# Substitutions in a minibinder against a bacterial globin

The starting design is a helical minibinder of 94 residues, modelled against a globin from *Croceicoccus naphthovorans*. All structures and binding effects described here are computed predictions, not experimental findings.

Target sequence: MTTVREPTTPYEALGGADTFRRIVDRFYDLMDSEPRFAELRAMHAADLAPMREALASFLGGWAGGPRDWFEANPGRCMFSVHGEFPIDATTAGQWADAMKQAISEADMPSADLAAQLSQRLTAMARAMGAN

Starting binder sequence: SIIELIEEIIDDLYENKDKTEEIVEKYKKEGLEFPVNVVLLVKATSGSGGFLFYPLISDEEEFVKIGKEVKKNISKEDLKKISERMSKAYYENQ

This is the structural model for those sequences.
């Protein structure tokens, strides 16, 4: 007899911490290595390690996982944290494209949830960059 | 003020989580579509709503349009206040 506990959150259904780490690490690897993301890369410090940690924590909590980032950053949302940085349509588009590719490569357990994740993150990024 | 109206919508939604669509439609019928859209955008992009929040914004093109309108009409300072108010409402109504 095999019984599998069903995931109770998108975080668990997407593969939990390991999945979000893979997505975020690939996202930043793409940003760091490909010229098509140069404008977005230029907005970041030379050492991306703090950003890898921060984004993985944000996305995990946003998806229903551990809320460490939100507890350390009370009352923050994606729009409020980016209000102090000059994101525009170009850099938001690069963010969306890099994130979409990183998600497509992450070999996630649920193709439907992966597509939803990609759709929502790219929409959020483009909304932040709209002028 | 529009901020006070936004805060009222936030309180209504978090005090009545089972009635989100009904409440959204009520405010939209009252002509308050933009304040509602501010609340939905902040909710969808925060830990107070997150990935599981059903986006009553129908597609990416509309989401982008709302983001543009919010950035044009709501100051960065007011967005922070709105997000803080929403976080408070979330924790008070768990």
């Amino acid at each position: 007899m095999t019984t599998v506990r069903e995931p109770t959150t998108p975080y668990e259904a997407l593969g939990g911490a390991d999945t979000f780490r893979r997505i975020v690490d690939r996202f930043y690897d793409l940003m760091d290595s490909e010229p098509r993301f140069a404008e977005l890369r230029a907005m970041h410090a030379a050492d991306l390690a703090p950003m890898r940690e921060a984004l993985a924590s944000f996305l995990g909590g946003w998806a229903g996982g551990p809320r460490d980032w939100f507890e350390a950053n009370p009352g923050r949302c994606m729009f409020s944290v980016h209000g102090e940085f000059p994101i525009d349509a170009t850099t938001a588009g690069q963010w969306a494209d890099a994130m979409k590719q990183a998600i497509s490569e992450a070999d996630m357990p649920s193709a439907d949830l992966a597509a939803q994740l990609s759709q929502r993150l790219t929409a959020m990024a483009r909304a932040m960059g709209a002028n | 003020s529009i901020i006070e109206l936004i805060e009222e919508i936030i309180d209504d939604l978090y005090e009545n989580k089972d009635k989100t669509e009904e409440i959204v439609e009520k405010y939209k019928k009252e002509g308050l579509e933009f304040p509602v859209n501010v609340v939905l955008l902040v909710k969808a992009t925060s830990g107070s709503g997150g990935f599981l929040f059903y986006p009553l914004i129908s597609d990416e093109e509309e989401f982008v349009k709302i983001g543009k309108e919010v950035k044009k009409n709501i100051s960065k300072e007011d967005l922070k206040k709105i997000s803080e108010r929403m976080s408070k409402a979330y924790y008070e109504n768990q």

Binder helix 3 lies against the target loop carrying Cys77, Met78 and Phe79, while helix 4 meets target Pro10, Trp62 and Arg120. Helix 5 follows the target helix bearing Ala123 and Arg126, and helix 6 reaches target Arg67 and Gly75.

Each candidate is compared with the parent, the best design so far. Its substitutions are carried forward only if it improves on that parent.

## Glycine 50 to tyrosine and glutamate 84 to tryptophan

Taken together, these substitutions are predicted to disfavor binding. In the parent, Gly50 in helix 4 grazes target Trp62, and Glu84 in helix 6 rests against target Gly75. The candidate cannot be placed reliably on the target, so its contacts offer no explanation.

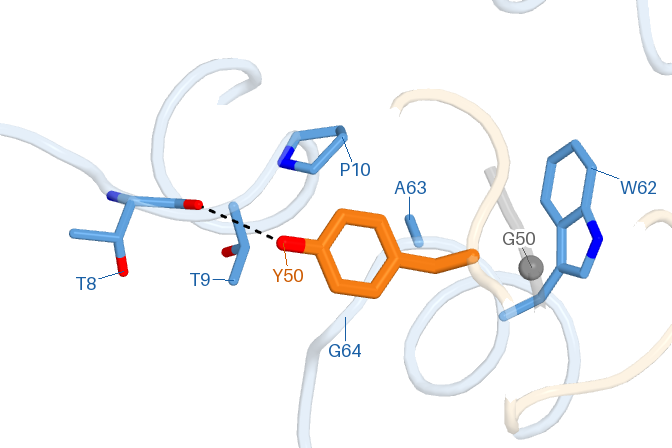
Glycine 50 to tyrosine, with the old residue in gray, the new in orange, and target residues including Pro10 and Trp62 in blue. In every panel, a dashed line is a polar contact in that particular model; the text goes by what most predictions agree on, which may be fewer bonds.

## Serine 46 to lysine and glutamate 60 to proline

This candidate's predicted grip on the target loosens. Ser46 in helix 3 sits against target Cys77, which lysine only brushes. In helix 5, proline gives up Glu60's contact with target Ala123 and salt bridge to Arg126, meeting Gln119 instead. Either substitution could be responsible.

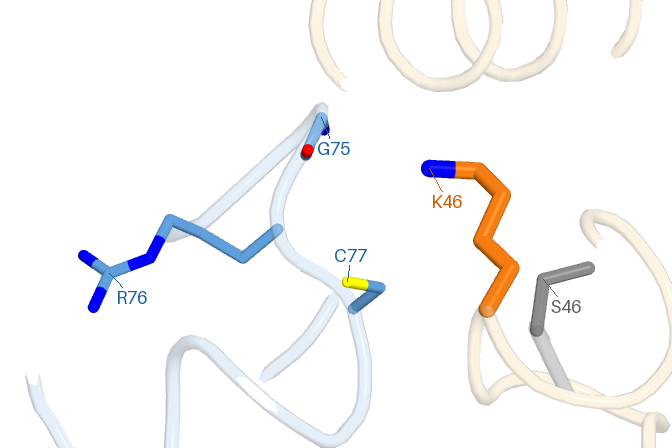
Serine 46 to lysine, beside target Gly75, Arg76 and Cys77.

## Threonine 45 to serine

With threonine 45 changed to serine, the binder is predicted to bind just as tightly. Both residues keep a backbone hydrogen bond from helix 3 to target Met78 and touch Met124, although serine leans on Met78 in place of Phe79. Threonine's methyl group seems dispensable, but removing it brings no gain.

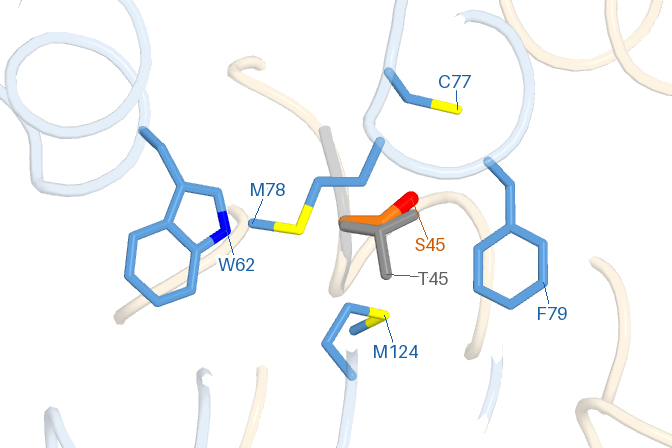
Threonine 45 to serine, with target Met78, Phe79 and Met124.

## Alanine 44 to leucine and lysine 71 to methionine

Against the parent, this pair is predicted to make a poorer binder. Leucine in helix 3 merely keeps alanine's backbone hydrogen bond to target Trp62. Methionine in helix 5 still touches target Phe79 but, lacking lysine's amino group, loses the hydrogen bonds to the backbone of Met128 and Ala130. That loss is a plausible cause, though it is not isolated.

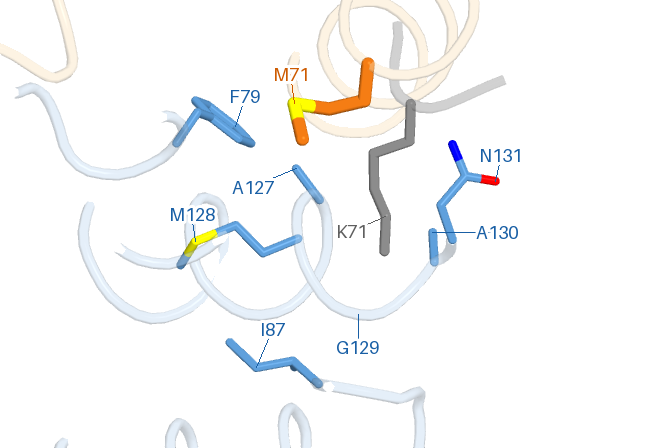
Lysine 71 to methionine, near target Phe79, Met128 and Ala130.

## Glutamate 60 to glutamine and lysine 80 to leucine

In the model, these substitutions leave the binder no better or worse at binding. Glutamine replaces the salt bridge to target Arg126 with hydrogen bonds to Thr122 and Arg126. In helix 6, leucine settles against target Arg76, where lysine only skimmed Gly75 and Ser80. Binder position 60 may not need a charge, unless the two effects cancel.

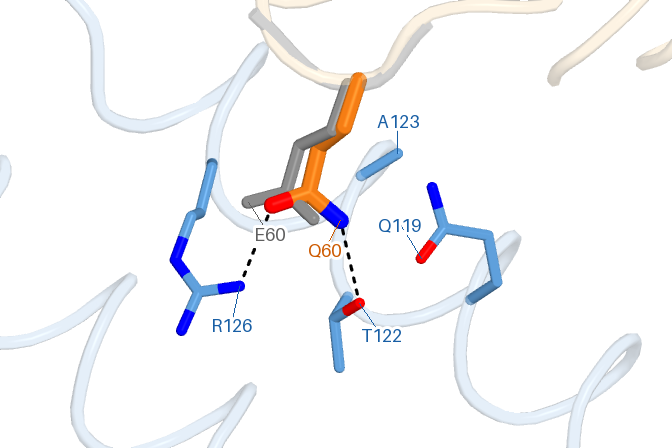
Glutamate 60 to glutamine, with target Thr122, Ala123 and Arg126.

## Tyrosine 54 to phenylalanine

Taken on its own, tyrosine 54 to phenylalanine is predicted to favor binding. The tyrosine, in helix 4, has no stable target contact, and phenylalanine only just reaches target Arg120. Elsewhere, binder Glu61 gains a salt bridge to target Arg126. The local contacts do little to explain why removing the hydroxyl helps. This candidate becomes the parent.

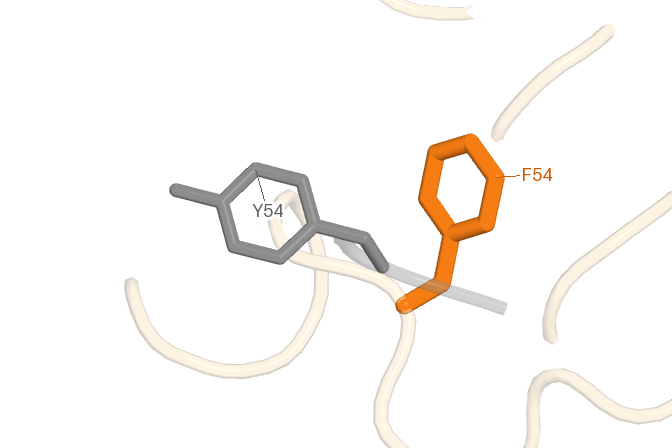
Tyrosine 54 to phenylalanine, with no target residue near enough to be drawn.

## Alanine 44 to phenylalanine and phenylalanine 53 to leucine

The modelled grip of this variant weakens. The new ring at 44 adds contacts with target Trp62, Arg120 and Met124, while position 53 in helix 4 makes no lasting contact either way. However, binder Leu41 and Lys71 both lose target Phe79. Added bulk may cost neighboring contacts, though an effect of Leu53 cannot be excluded.

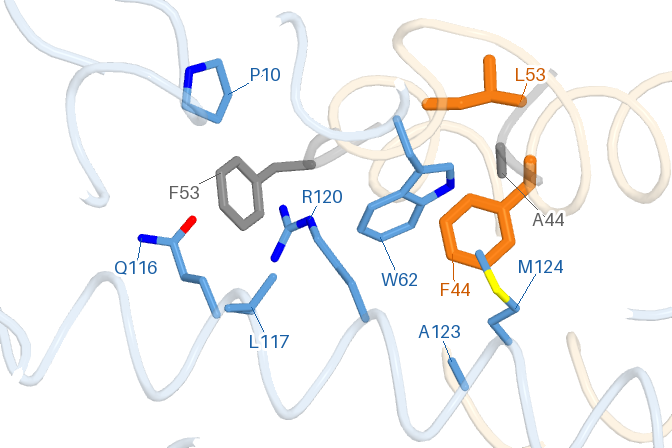
Alanine 44 to phenylalanine and phenylalanine 53 to leucine, with target Trp62, Arg120 and Met124.

## Phenylalanine 51 to tryptophan

With phenylalanine 51 changed to tryptophan, the binder is expected to bind more tightly. Although engaged in the starting design, Phe51 in helix 4 has no consistent contact in the parent's pose. Tryptophan lies among target Pro10, Leu14, Trp62, Gln116, Leu117 and Arg120, and its backbone hydrogen-bonds to Trp62 and Arg120. The larger ring probably seats the helix more securely on this largely nonpolar patch. Trp51 is carried forward.

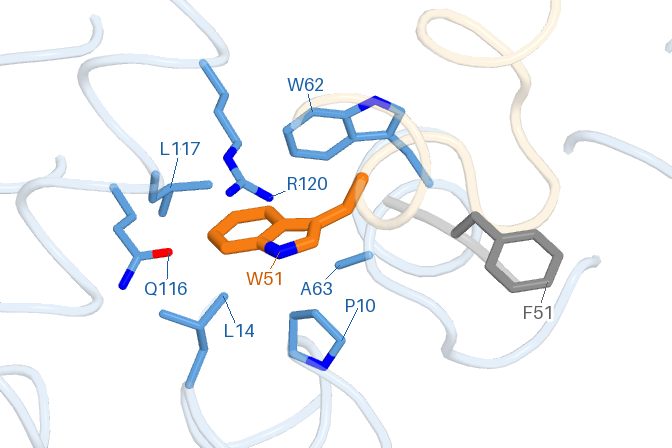
Phenylalanine 51 to tryptophan, with the old binder overlaid on the new pose, among target Pro10, Leu14, Trp62, Leu117 and Arg120.

## Serine 46 to asparagine

Against the parent, serine 46 to asparagine is predicted to make a far poorer binder. Serine lightly touches target Phe58, Trp62, Phe70 and Cys77. Asparagine presses on Phe70, and binder Glu61 loses its salt bridge to target Arg126. Together with the earlier lysine, this suggests that the site suits a small side chain.

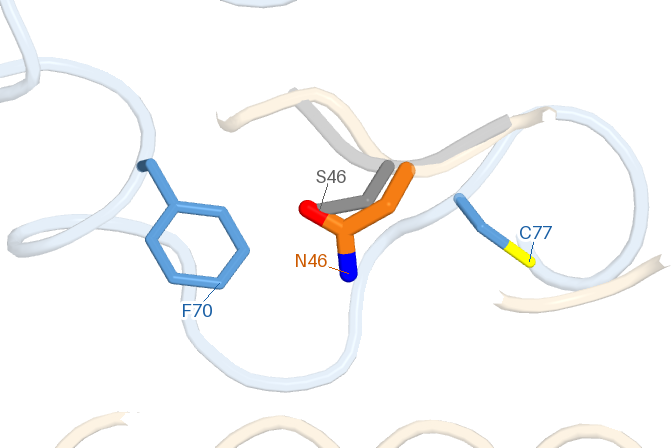
Serine 46 to asparagine, beside target Phe70 and Cys77.

## Threonine 45 to asparagine

In the model, threonine 45 to asparagine leaves the binder much worse at binding. The backbone hydrogen bond to target Met78 and the close fit against Phe79 and Met124 give way to glancing contacts. The adjoining binder loop also loses contacts with target Trp62 and Phe70. Since serine was tolerated, the larger amide probably fits poorly.

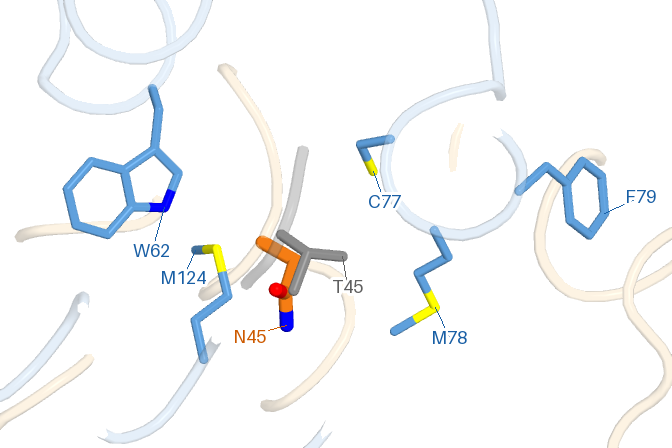
Threonine 45 to asparagine, with target Trp62, Met78, Phe79 and Met124.

## Glycine 47 to tryptophan

By itself, glycine 47 to tryptophan is predicted to disfavor binding. This loop residue keeps its backbone hydrogen bond to target Trp62 and gains contacts with Phe58, Trp69 and Phe70. Those gains do not explain the result, although so large a ring might strain the loop.

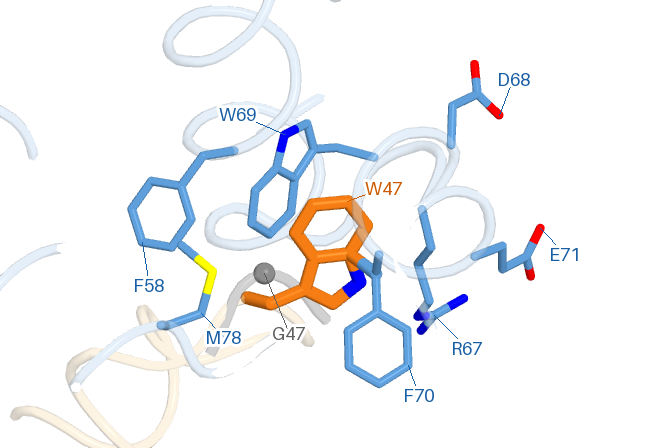
Glycine 47 to tryptophan, near target Phe58, Trp69 and Phe70.

## Glycine 47 to serine and serine 48 to proline

The computed grip of this variant tightens. Position 47 loses its backbone hydrogen bond to target Trp62, while proline keeps Ser48's contacts with target Arg67 and Phe70. Binder Ser46 takes over from Thr45 in hydrogen bonding to the backbone of target Met78. Proline may stiffen the loop in a useful shape, but neither substitution is isolated. Both pass into the new parent.

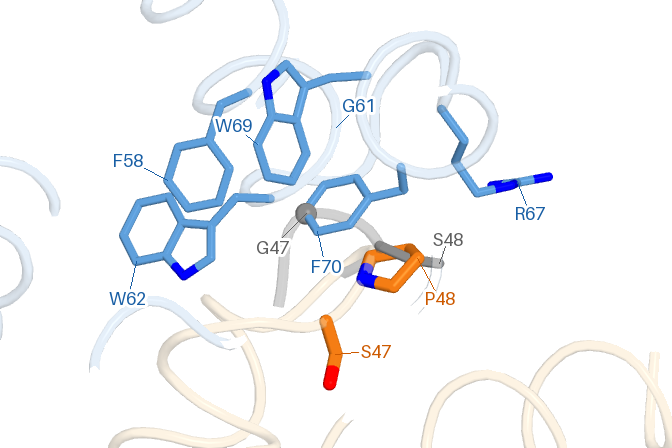
Glycine 47 to serine and serine 48 to proline, with target Trp62, Arg67 and Phe70.

## Proline 48 to aspartate

With proline 48 changed to aspartate, the binder is predicted to bind about as tightly. Aspartate keeps the contact with target Phe70 and forms a salt bridge to Arg67. Binder Ser47 gains a hydrogen bond to the target backbone while Ser46 and Ser83 lose theirs, so gains may offset losses. Proline stays, although its rigidity seems inessential.

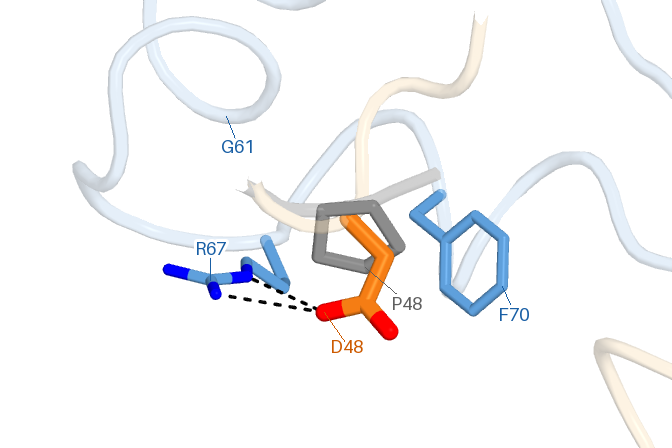
Proline 48 to aspartate, beside target Gly61, Arg67 and Phe70.

## Phenylalanine 63 to lysine and tyrosine 91 to leucine

Relative to the parent, this pair is predicted to give a much poorer binder. Phe63 in helix 5 covers target Ala123 and Ala127, whereas lysine keeps only Ala123. In helix 6, leucine loses Tyr91's faint contacts with target Phe70 and Glu71. Placing a charge on the nonpolar alanine surface seems the likelier cause, though the effects are not separated.

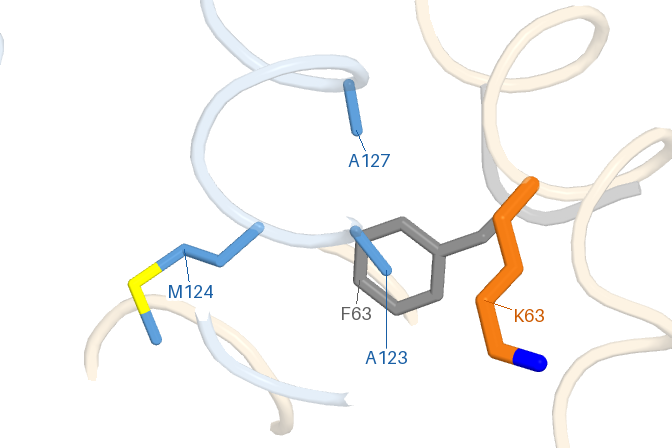
Phenylalanine 63 to lysine, with target Ala123, Met124 and Ala127.

## Leucine 79 to glutamate

In the model, leucine 79 to glutamate leaves the binder worse at binding. Leucine in helix 6 nestles against target Cys77 and Phe79. Glutamate makes no stable contact, and nearby binder Ser83 loses its hydrogen bonds to the backbone of target Gly75 and Cys77. A carboxylate is probably ill suited to this hydrophobic spot.

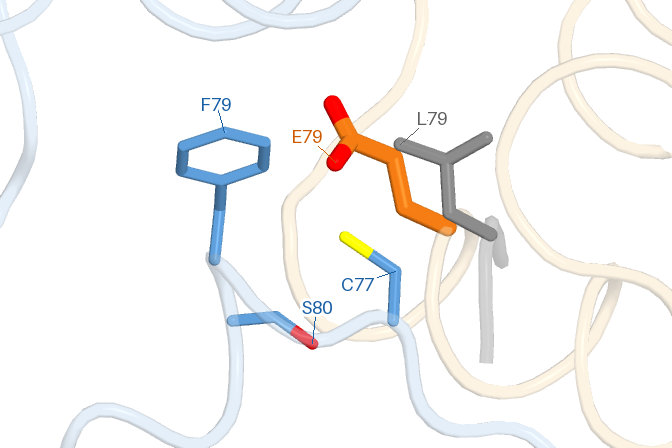
Leucine 79 to glutamate, near target Cys77, Phe79 and Ser80.

## Serine 58 to lysine and serine 87 to tryptophan

Together, these substitutions are predicted to favor binding. Loop position 58 has no persistent target contact before or after. In helix 6, tryptophan exchanges serine's hydrogen bond to the backbone of target Gly75 for broad contact across Phe70, Glu71, Pro74 and Gly75. That coverage could explain the gain, but Lys58 may contribute indirectly. Both are carried forward.

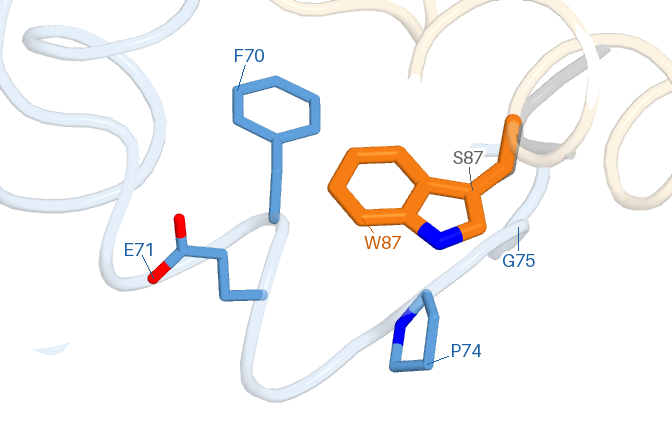
Serine 87 to tryptophan, with target Phe70, Glu71, Pro74 and Gly75.

## Phenylalanine 54 to tyrosine

When phenylalanine 54 returns to tyrosine, the predicted grip loosens. In this parent, Phe54 lies against target Trp62, Arg120 and Met124. Tyrosine keeps Arg120 but exchanges the others for Gln119 and Ala123. Its hydroxyl may be unwelcome on the nonpolar surface, consistent with the earlier preference for phenylalanine.

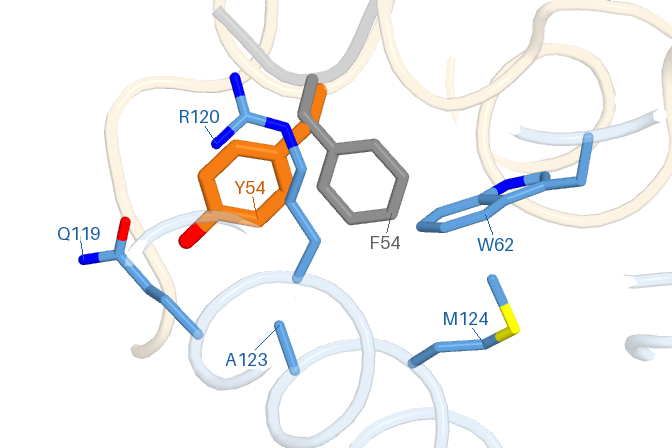
Phenylalanine 54 to tyrosine, among target Trp62, Gln119, Arg120, Ala123 and Met124.

## Phenylalanine 54 to tyrosine and tryptophan 87 to serine

With both substitutions, the binder is expected to bind less tightly. Tyrosine again leaves target Trp62 and Met124, and serine reduces tryptophan's broad contact to a light touch on target Pro74 and Gly75. Because tyrosine alone is already unfavorable, this candidate does not establish what Trp87 contributes.

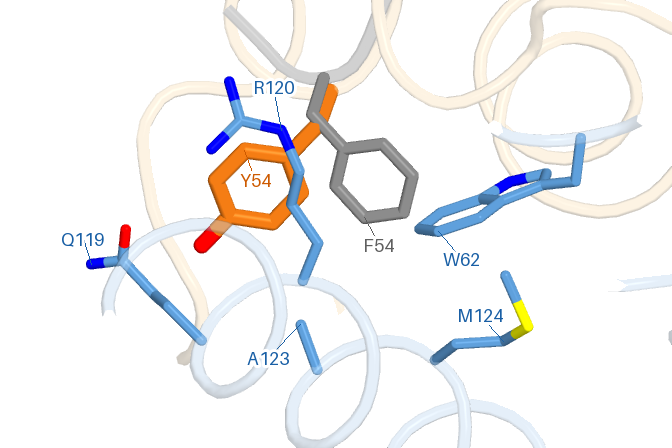
Phenylalanine 54 to tyrosine in the paired candidate, with target Trp62, Arg120 and Met124.

## The resulting design

The best design carries glycine 47 to serine, serine 48 to proline, phenylalanine 51 to tryptophan, tyrosine 54 to phenylalanine, serine 58 to lysine and serine 87 to tryptophan. It is predicted to bind far better than the starting design, and its interface is modelled with confidence.

Final binder sequence: SIIELIEEIIDDLYENKDKTEEIVEKYKKEGLEFPVNVVLLVKATSSPGGWLFFPLIKDEEEFVKIGKEVKKNISKEDLKKISERMWKAYYENQ

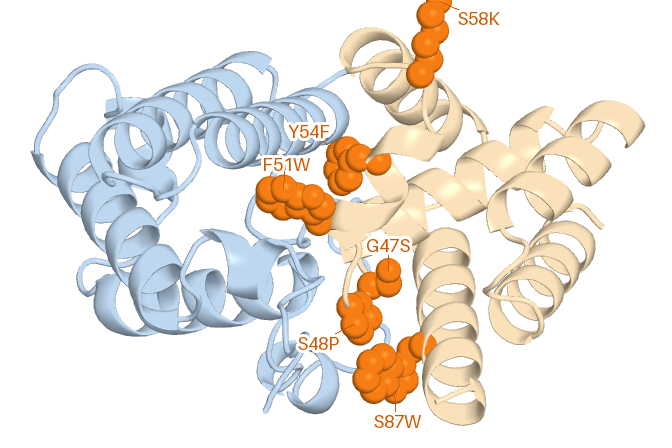
The final complex, with the target in pale blue, the binder in pale orange and the substituted side chains as orange spheres.

## What this target wants from a binder

The predictions most clearly favor tryptophan at binder position 51 and phenylalanine at 54, covering the surface around target Trp62 and Arg120. They also favor a hydrophobic residue at binder position 79, against target Phe79. Paired substitutions give less direct support for the binder's Phe63, Trp87, Lys71 and small Ala44.

Where helix 3 meets the target loop, the predictions favor small hydroxyl side chains: threonine or serine at binder position 45, and serine at 46. Serine at 47 works with either proline or aspartate at 48, and position 60 appears to accept glutamate or glutamine opposite target Arg126.

In the binder, the predictions argue against asparagine at 45 or 46, tryptophan at 47, tyrosine at 54, glutamate at 79 and probably lysine at 63. They favor aromatic bulk on the target's nonpolar patches, with compact side chains along binder positions 44 to 47.